# Substitutions at a designed interface with OsmC

The target is the osmotically inducible protein OsmC, from the Terrabacteria group; the chain studied may be one domain of it. OsmC proteins are known for detoxifying organic peroxides. The binder is a minibinder of 87 residues. Both sequences are numbered from the first residue shown.

Target sequence: MKADTINMTFENGFVGEMETPKGTVKIGSQEQGVAPYHMLFGALGSCFYATFLSVSDKMRLTFDKAEIEVSGTKRDQSPATLEQVNMTLVVYNPSNEEKLRKAAQLGARHCSIHETVSKVANIDLEVIFK

Starting design: SRRERIEELLDQAEDAVDELIDLIERGASSAELKRVEDRIDTLPIDAWFAFKLAKKMDDEDFSDIEARLDQVQDRLAAAEAEIRRRQ

Modelled complex:
Amino acid sequence: MKADTINMTFENGFVGEMETPKGTVKIGSQEQGVAPYHMLFGALGSCFYATFLSVSDKMRLTFDKAEIEVSGTKRDQSPATLEQVNMTLVVYNPSNEEKLRKAAQLGARHCSIHETVSKVANIDLEVIFK
Amino acid sequence: SRRERIEELLDQAEDAVDELIDLIERGASSAELKRVEDRIDTLPIDAWFAFKLAKKMDDEDFSDIEARLDQVQDRLAAAEAEIRRRQ
């Protein structure tokens, strides 16, 4: 099973663009440019959320909105691989806190990018309801 | 096969739902109901992800599996409503 191919173009310098099927993302040392670890953590957080949303829907649970924080530490080595990741999910106005906590755990269990990153790093998930 | 794996997970999920319904009918305590809770939450979702993979990978009709998955969720919703009604 293939993942989407993406293309990037760069100037002579760390200033470039990533083309996706639905638009363009600025990369590098420019206004609104993202760094590599912004994209890595963004991929983890967004894949987790998409999976969590799908599980929640299948379990017939609802909430108004969510916020996600992703942070971590790299190994003190070269190259500095990712060692620890901490994800915090905040869920607003949950229909059922206990079931949504389970949905988040199942979301992490079935998230392909979470599994991919877990090959090199420990990933902790905290769920907060508001 | 992917179908066989899905059917194994669904059999287990259906067994867990059967157990939940039996416990409710016998007037089981909240602690007893809690013991089946992890399985009733987890197995249907595991089966659903296995089904989604099979649908992408195999040129096969999975409408029977999809119906079983929907029925498990319907049975769970009904069982949970019954628990709340008895509280």
């Amino acid at each position: 099973m293939k993942a989407d191919t993406i293309n990037m173009t760069f100037e002579n310098g760390f200033v470039g663009e990533m083309e996706t099927p639905k638009g363009t993302v600025k990369i590098g040392s420019q206004e609104q440019g993202v760094a590599p670890y912004h994209m890595l953590f963004g991929a983890l957080g967004s894949c987790f959320y998409a999976t969590f949303l799908s599980v929640s829907d299948k379990m017939r649970l609802t909430f108004d909105k969510a916020e996600i924080e992703v942070s971590g530490t790299k190994r003190d080595q070269s190259p500095a691989t990712l060692e620890q990741v901490n994800m915090t999910l905040v869920v607003y106005n949950p229909s059922n806190e206990e079931k949504l906590r389970k949905a988040a755990q199942l979301g992490a269990r079935h998230c392909s990018i979470h599994e991919t990153v877990s090959k090199v790093a420990n990933i902790d998930l905290e769920v907060i309801f508001k | 096969s992917r179908r066989e794996r899905i059917e194994e997970l669904l059999d287990q999920a259906e067994d867990a739902v059967d157990e939940l319904i039996d416990l409710i009918e016998r007037g089981a305590s909240s602690a007893e109901l809690k013991r089946v809770e992890d399985r009733i939450d987890t197995l249907p979702i595991d089966a659903w992800f296995a089904f989604k993979l099979a649908k992408k990978m195999d040129d096969e009709d999975f409408s029977d599996i999809e119906a079983r998955l929907d029925q498990v969720q319907d049975r769970l919703a009904a069982a949970e409503a019954e628990i709340r009604r008895r509280q």

The site lies mostly on target helices. Thr51, Ser54, Val55, Met59 and Leu106 offer small or greasy surface, while Lys58, Lys99, Lys102, Arg109 and His110 surround it with largely basic chemistry. Glu98 is the one acidic residue, and Met1 and Arg60 contribute from loops. The binder meets this surface with its helices 2 and 3. In the starting design, Ile45, Trp48 and Phe49 of helix 2 cover the greasy part, and acidic residues on both helices pair with the target's lysines and arginines.

Every structure and every change in affinity described here is computed; none has been measured in an assay.

## Phe49→Met

Phe49 sits on helix 2 of the binder, against the target's Thr51, Val55 and His110. The first mutant replaces this flat aromatic ring with a flexible thioether chain. Predicted affinity decreases, and the starting design remains the best design so far. Met49 keeps its contact with His110 but loses those with Thr51 and Val55. The likely reason is that the narrower chain fills less of the space the ring occupied.

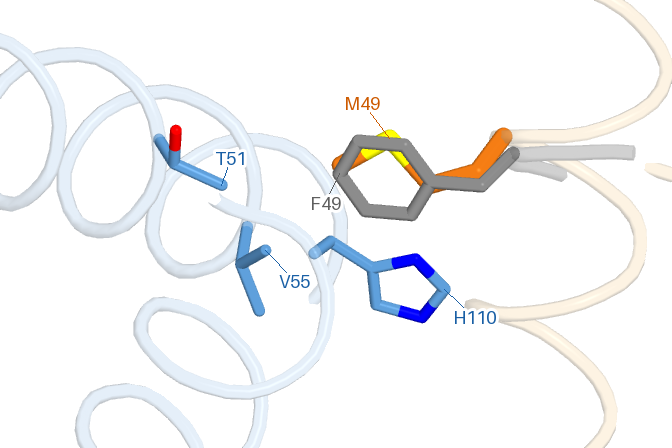
Close-up of Phe49→Met, with the old side chain in gray, the new one in orange and the target's Thr51, Val55 and His110 in blue. Each close-up shows one of several predicted models, with close polar atoms joined by dashes; the description keeps to bonds found in a majority of the models.

## Asp70→Arg

Asp70, on helix 3 of the binder, forms a salt bridge with the target's Lys58. The substitution reverses its charge. Computed binding goes up, and Arg70 is carried forward. The new side chain makes no lasting contact with the target, and the bridge to Lys58 is gone. Elsewhere, the binder's Glu37 and Asp41 gain salt bridges with Lys99 and Lys102, and Gln73 now rests against Lys58, although Asp74 loses its bridge to Arg60. Glu80 exchanges Lys99 for Arg60. These shifts may contribute, but the contacts do not clearly explain why losing a direct charge pair should help.

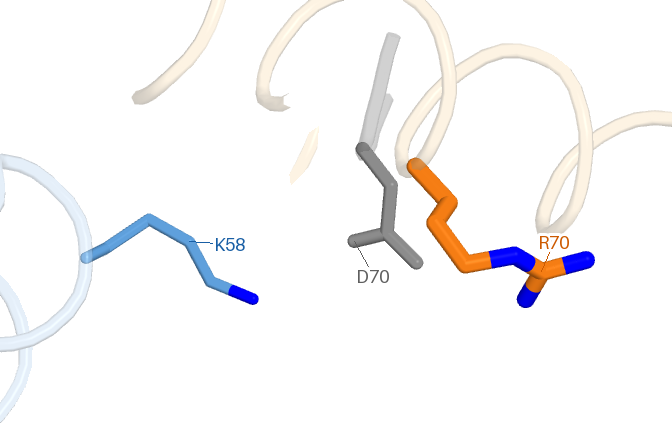
Close-up of Asp70→Arg, with the target's Lys58.

## Glu80→Asp

In the best design so far, Glu80 of helix 3 bridges to the target's Arg60. The substitution keeps the negative charge but shortens the side chain by one carbon. The change is computed to be unfavorable, so Glu80 stays. Asp80 still pairs with Arg60, but the binder's Gln73 no longer lies against Lys58. A plausible inference is that the shorter acid suits this position less well, even with its salt bridge retained.

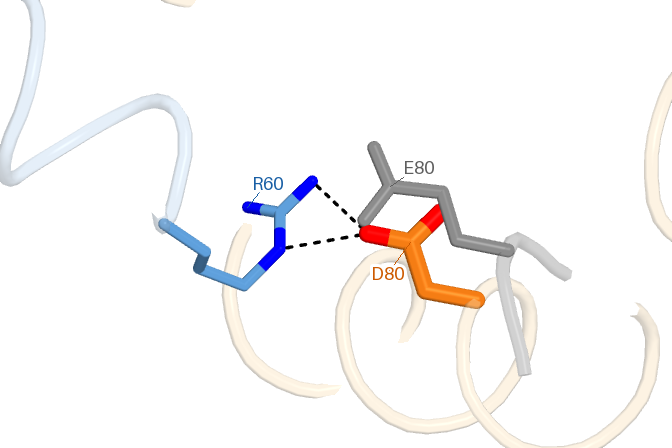
Close-up of Glu80→Asp, with the target's Arg60.

## Lys56→Phe, Gln73→His and Glu80→Trp

This mutant combines three substitutions. Lys56, on helix 2, lies against the target's Met1. On helix 3, Gln73 touches Lys58 and hydrogen-bonds to Arg60, while Glu80 bridges to Arg60. Predicted affinity falls sharply, and none of the three is kept. Phe56 still meets Met1, and His73 still meets Lys58 but without the hydrogen bond to Arg60. Trp80 only grazes Lys99, and the binder's Asp41 loses its bridge to Lys102. The loss of negative charge at position 80, beside basic target residues, probably contributes, but the shares of the three cannot be separated.

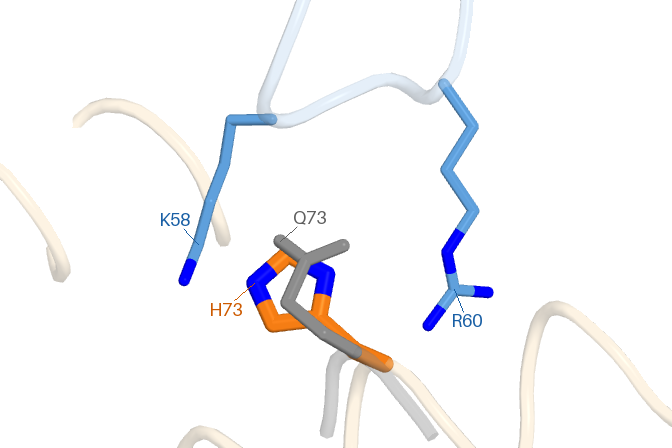
Close-up of Gln73→His, with the target's Lys58 and Arg60.

## Asp38→Glu, Phe49→Leu and Lys56→Gln

All three positions are on helix 2. Asp38 bridges to the target's Lys102, Phe49 covers Thr51, Val55 and His110, and Lys56 lies against Met1. Computed binding goes down by a large margin, and the best design so far is unchanged. Glu38 retains the bridge to Lys102, and Gln56 retains Met1. Leu49, however, reaches only His110. The visible loss is therefore at position 49, where a smaller side chain replaces the ring, though the combination does not prove that this substitution is responsible.

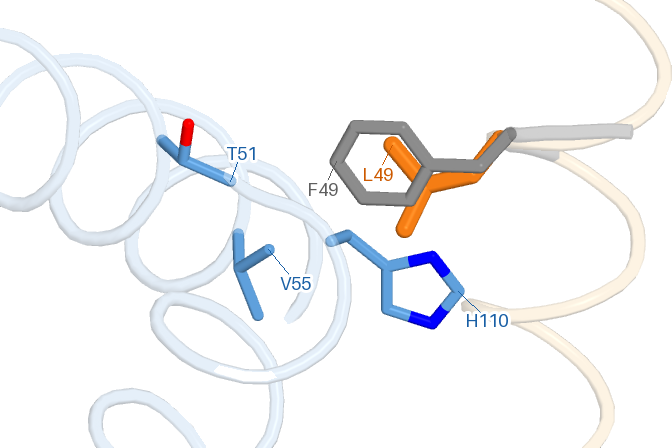
Close-up of Phe49→Leu, with the target's Thr51, Val55 and His110.

## Pro44→Asp

Pro44 is on helix 2 and has no lasting contact with the target. The substitution introduces a negative charge there. It is computed to be favorable, and Asp44 joins Arg70 in the best design so far. Asp44 forms a salt bridge with the target's Lys58, a natural pairing of opposite charges and the likeliest source of the gain. The binder's Thr42 also gains a hydrogen bond to Lys102, and the side chain of Gln73 gains one to the backbone of Lys58. In exchange, Glu37 and Asp38 lose their bridges to Lys99 and Lys102.

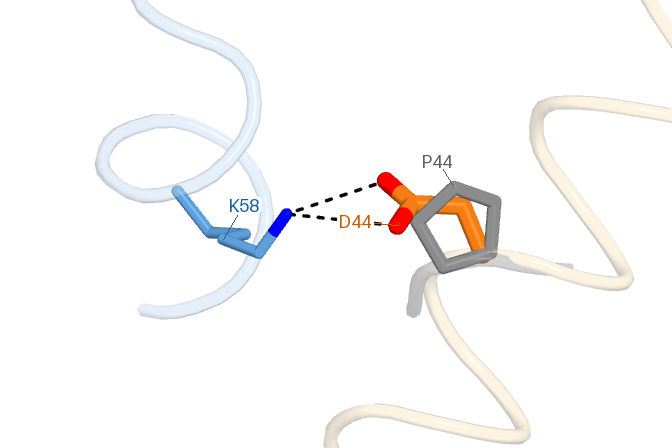
Close-up of Pro44→Asp, with the target's Lys58.

## Ala77→Asp

Ala77, on helix 3 of the binder, makes no lasting contact with the target. Aspartate adds both length and negative charge. Predicted affinity is essentially unchanged, and Ala77 stays for now. Asp77 does form a salt bridge with the target's Arg60, but Gln73 gives up its hydrogen bond to that same arginine, and Lys56 moves off Met1. The new charge pair may simply be offset by these losses.

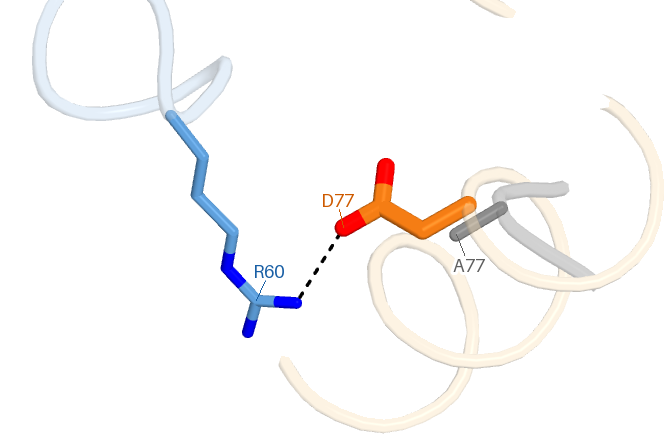
Close-up of Ala77→Asp, with the target's Arg60.

## Asp59→Pro

Asp59 belongs to the binder's loop between helices 2 and 3 and has no lasting contact with the target. Proline removes its charge and restricts the backbone. Computed binding barely moves, and Asp59 is retained. Pro59 makes no target contact either, which fits the flat result: the position appears to lie outside the interface.

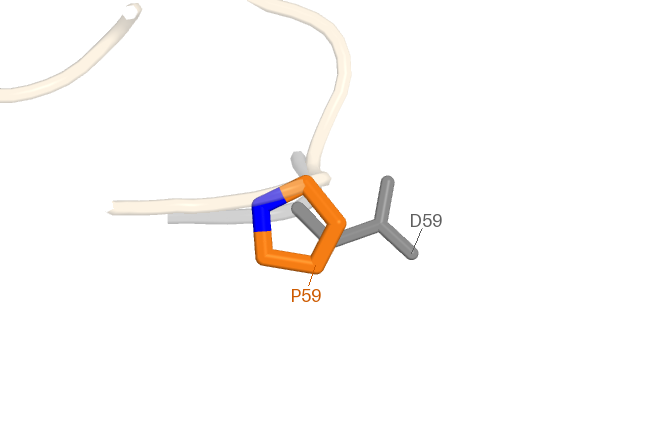
Close-up of Asp59→Pro, where no target residue is close enough to be drawn.

## Ser63→Thr

Ser63 is on helix 3, again without lasting contact with the target. Threonine keeps the hydroxyl group and adds a methyl group. The prediction shows no meaningful change, so Ser63 remains. Thr63 also fails to reach the target, and so small a change away from the interface would be expected to matter little.

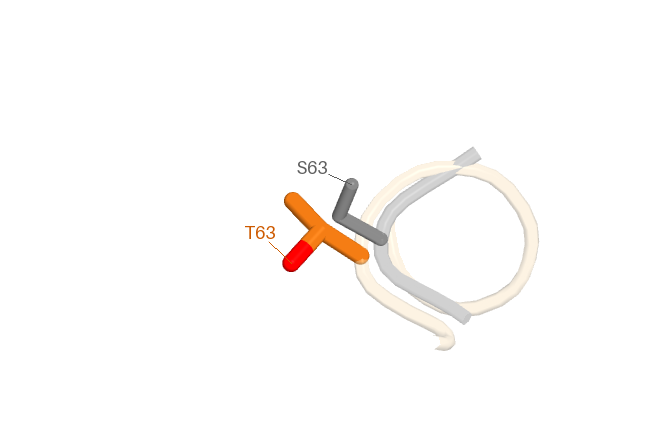
Close-up of Ser63→Thr, where no target residue is close enough to be drawn.

## Asp38→Asn

In the best design so far, Asp38 of helix 2 touches the target's Lys102 but no longer forms a salt bridge with it. Asparagine is nearly the same size and carries no charge. Predicted affinity holds about level, and Asp38 is kept. Asn38 has only a marginal contact with Lys102. With the salt bridge already absent, removing the charge probably costs little.

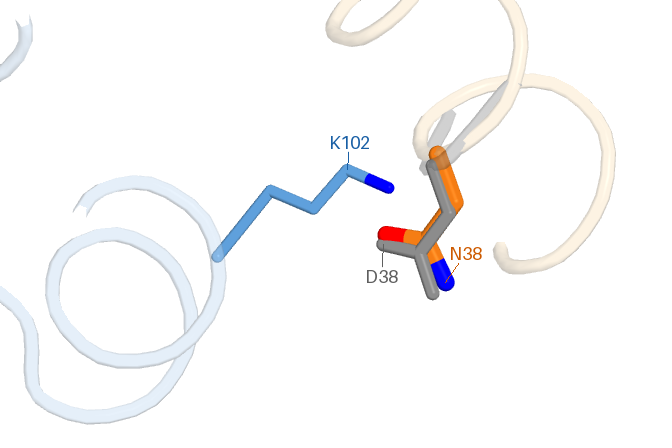
Close-up of Asp38→Asn, with the target's Lys102.

## Ile45→Gln, Trp48→Ala and Lys52→Thr

These substitutions fall along helix 2. Ile45 is buried against the target's Val55, Lys58, Met59 and Leu106; Trp48 covers Ser54 and Lys58; Lys52 makes slight contact with Ser54. The mutant is computed to be strongly unfavorable and is not carried forward. The model cannot place any of the three new side chains reliably at the interface. Replacing a greasy side chain with a polar one, and a large ring with a methyl group, plausibly weakens the core, but the separate contributions remain unknown.

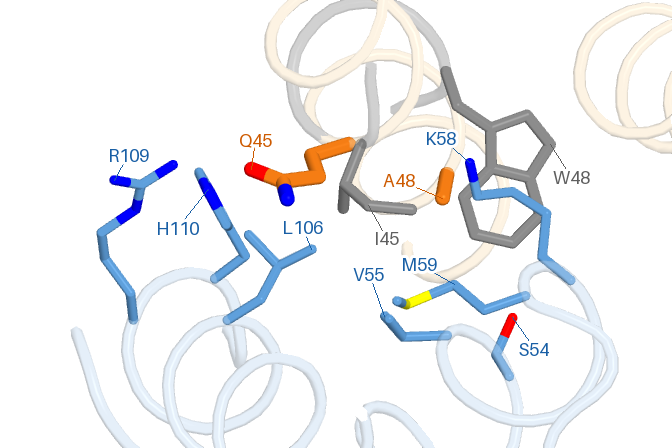
Close-up of Ile45→Gln and Trp48→Ala, with the target's Ser54, Val55, Lys58, Met59, Leu106, Arg109 and His110.

## Leu76→Glu

Leu76, on helix 3, only brushes the target's Lys99. Glutamate exchanges a greasy side chain for an acidic one. Computed binding stays about where it was, and Leu76 is retained. Glu76 forms a salt bridge with Lys99, and the binder's Gln73 gains a hydrogen bond to Lys58. The contacts alone would suggest a benefit, and they do not explain why none is predicted.

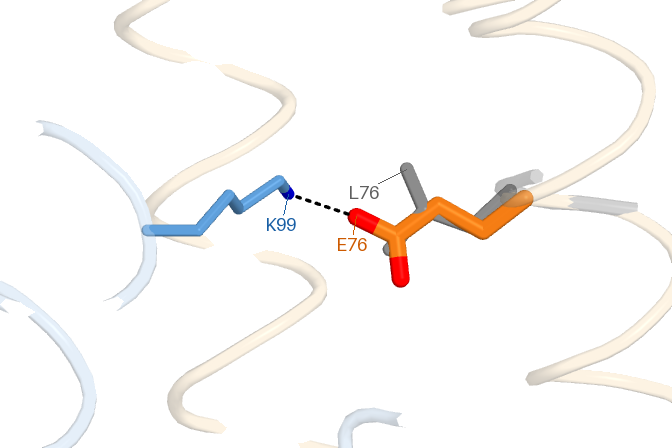
Close-up of Leu76→Glu, with the target's Lys99.

## Glu37→Ser, Trp48→Phe and Ala77→Asp

On helix 2, Glu37 has a faint contact with the target's Lys99, and Trp48 covers Ser54 and Lys58. On helix 3, Ala77 has no lasting contact. Predicted affinity increases, and all three substitutions enter the best design so far. Ser37 makes no lasting contact, Phe48 keeps Lys58 but not Ser54, and Asp77 bridges to Arg60. The binder's Leu69 now rests on Lys58, and Gln73 reaches Met59. Since Ala77→Asp alone left the prediction level, the gain probably depends on the other substitutions or on the combination.

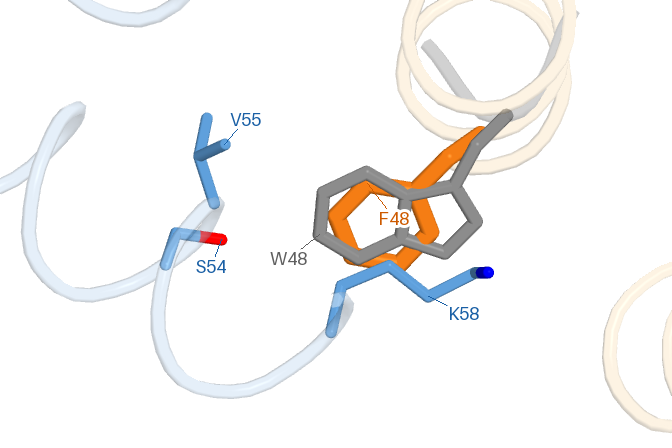
Close-up of Trp48→Phe, with the target's Ser54, Val55 and Lys58.

## Ile45→Met, Phe48→Ser and Leu53→Met

Three helix 2 positions change together. Ile45 contacts the target's Val55, Lys58, Met59 and Leu106, Phe48 lies over Lys58, and Leu53 just reaches Met1. Computed binding goes down, and the best design so far stands. Met45 preserves all four contacts, and Met53 meets Met1 more fully. Ser48 hardly reaches Lys58, and the binder's Leu69 and Gln73 also lose contacts with that lysine. The small, polar serine is a likely contributor, though it was not tested alone.

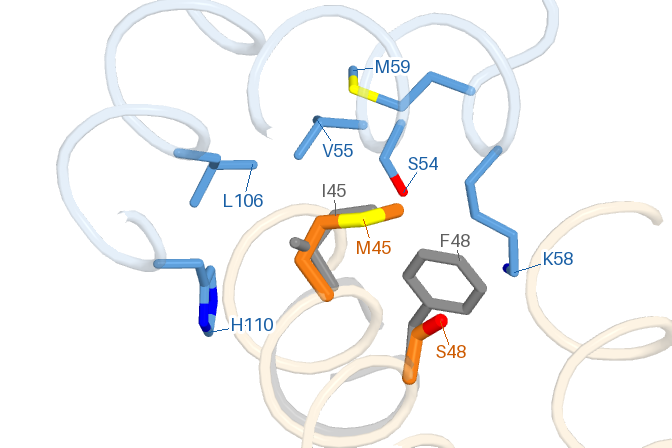
Close-up of Ile45→Met and Phe48→Ser, with the target's Ser54, Val55, Lys58, Met59, Leu106 and His110.

## Phe49→Met in the later background

The first substitution returns, now in a design that carries Ser37, Asp44, Phe48, Arg70 and Asp77. Phe49 still covers the target's Thr51, Val55 and His110. This time predicted affinity is about the same, and Phe49 remains. Met49 again keeps only His110, while the binder's Met57 gains contact with Met1. That gain may offset the lost aromatic contacts; in any case, the cost of this substitution depends on its surroundings.

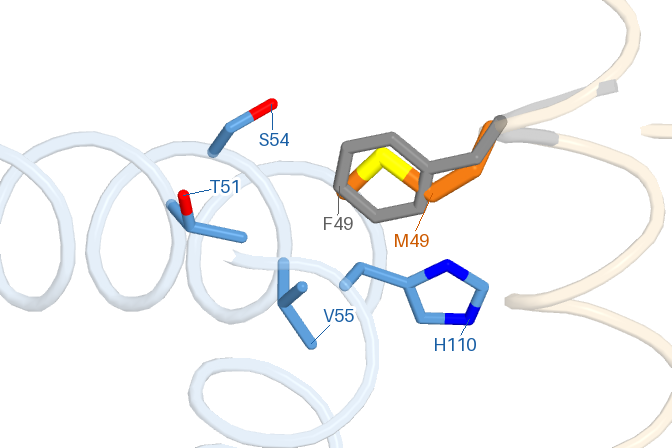
Close-up of Phe49→Met in the later background, with the target's Thr51, Ser54, Val55 and His110.

## Asp41→Glu, Ile45→Met and Leu69→Asn

Asp41, on helix 2, bridges to the target's Lys99 and touches Met59 and Lys102. Ile45 contacts Val55, Lys58, Met59 and Leu106, and Leu69, on helix 3, rests on Lys58. The combined change is computed to be unfavorable, and the best design so far is kept. Glu41 loses the salt bridge but adds contact with Leu106. Met45 again holds its four contacts, while Asn69 scarcely meets Lys58. The lost charge pair and the reduced greasy contact could both contribute.

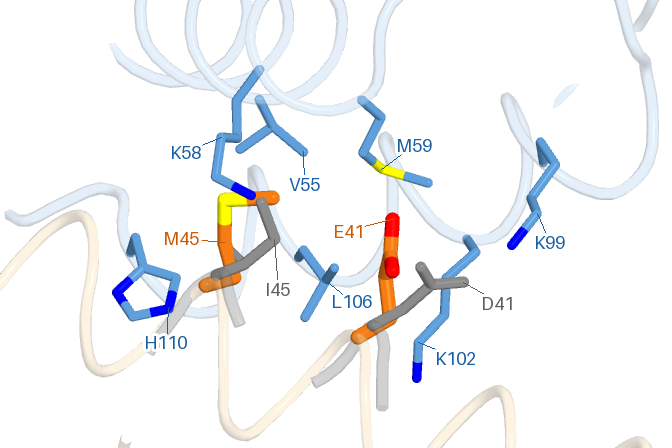
Close-up of Ile45→Met and Asp41→Glu, with the target's Val55, Lys58, Met59, Lys99, Lys102, Leu106 and His110.

## The final design

The overall best is the mutant that added Ser37, Phe48 and Asp77 to Asp44 and Arg70. Its predicted affinity is far higher than that of the starting design, and its interface is modelled with confidence.

Final design: SRRERIEELLDQAEDAVDELIDLIERGASSAELKRVSDRIDTLDIDAFFAFKLAKKMDDEDFSDIEARLRQVQDRLDAAEAEIRRRQ

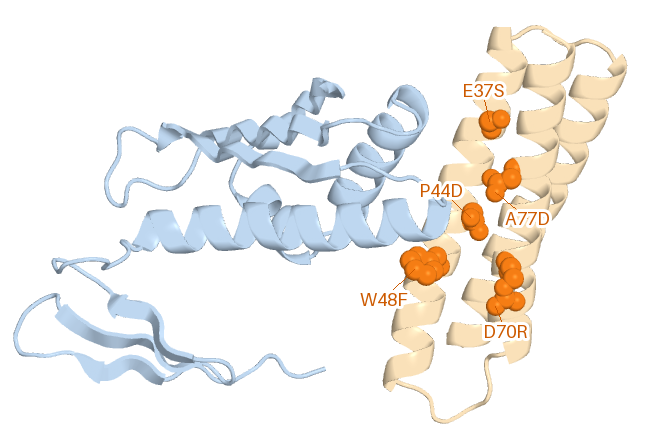
The whole final complex, with the target in pale blue, the binder in pale orange and the side chains that differ from the start as orange spheres.

## What this target wants from a binder

The predictions favor a greasy strip on helix 2 flanked by acids. Ile45 sits at its center, against the target's Val55, Lys58, Met59 and Leu106. Methionine preserves those contacts, but both mutants containing it are predicted to be weaker, as is the one containing glutamine; none isolates position 45. Position 48 appears to want an aromatic ring: phenylalanine is present in a gain, alanine and serine in losses, always alongside other changes. Phenylalanine is the safest choice at position 49, although methionine is tolerated in the later background.

Around this strip, negative charge suits the target's basic residues. Asp44, facing Lys58, has the clearest support because it was tested alone. Glu80 is better kept than shortened, and Asp41 is worth keeping, though its replacement was tested only in company. Yet more acid is not always better. Glu76 and Asp77 each add a salt bridge with no predicted gain on their own, and Arg70 improves the prediction while giving one up.

What the predictions advise against is small or polar side chains in the greasy strip, and several simultaneous changes to residues already in good contact. Positions 59 and 63, which do not touch the target, offer little to gain from the substitutions tried.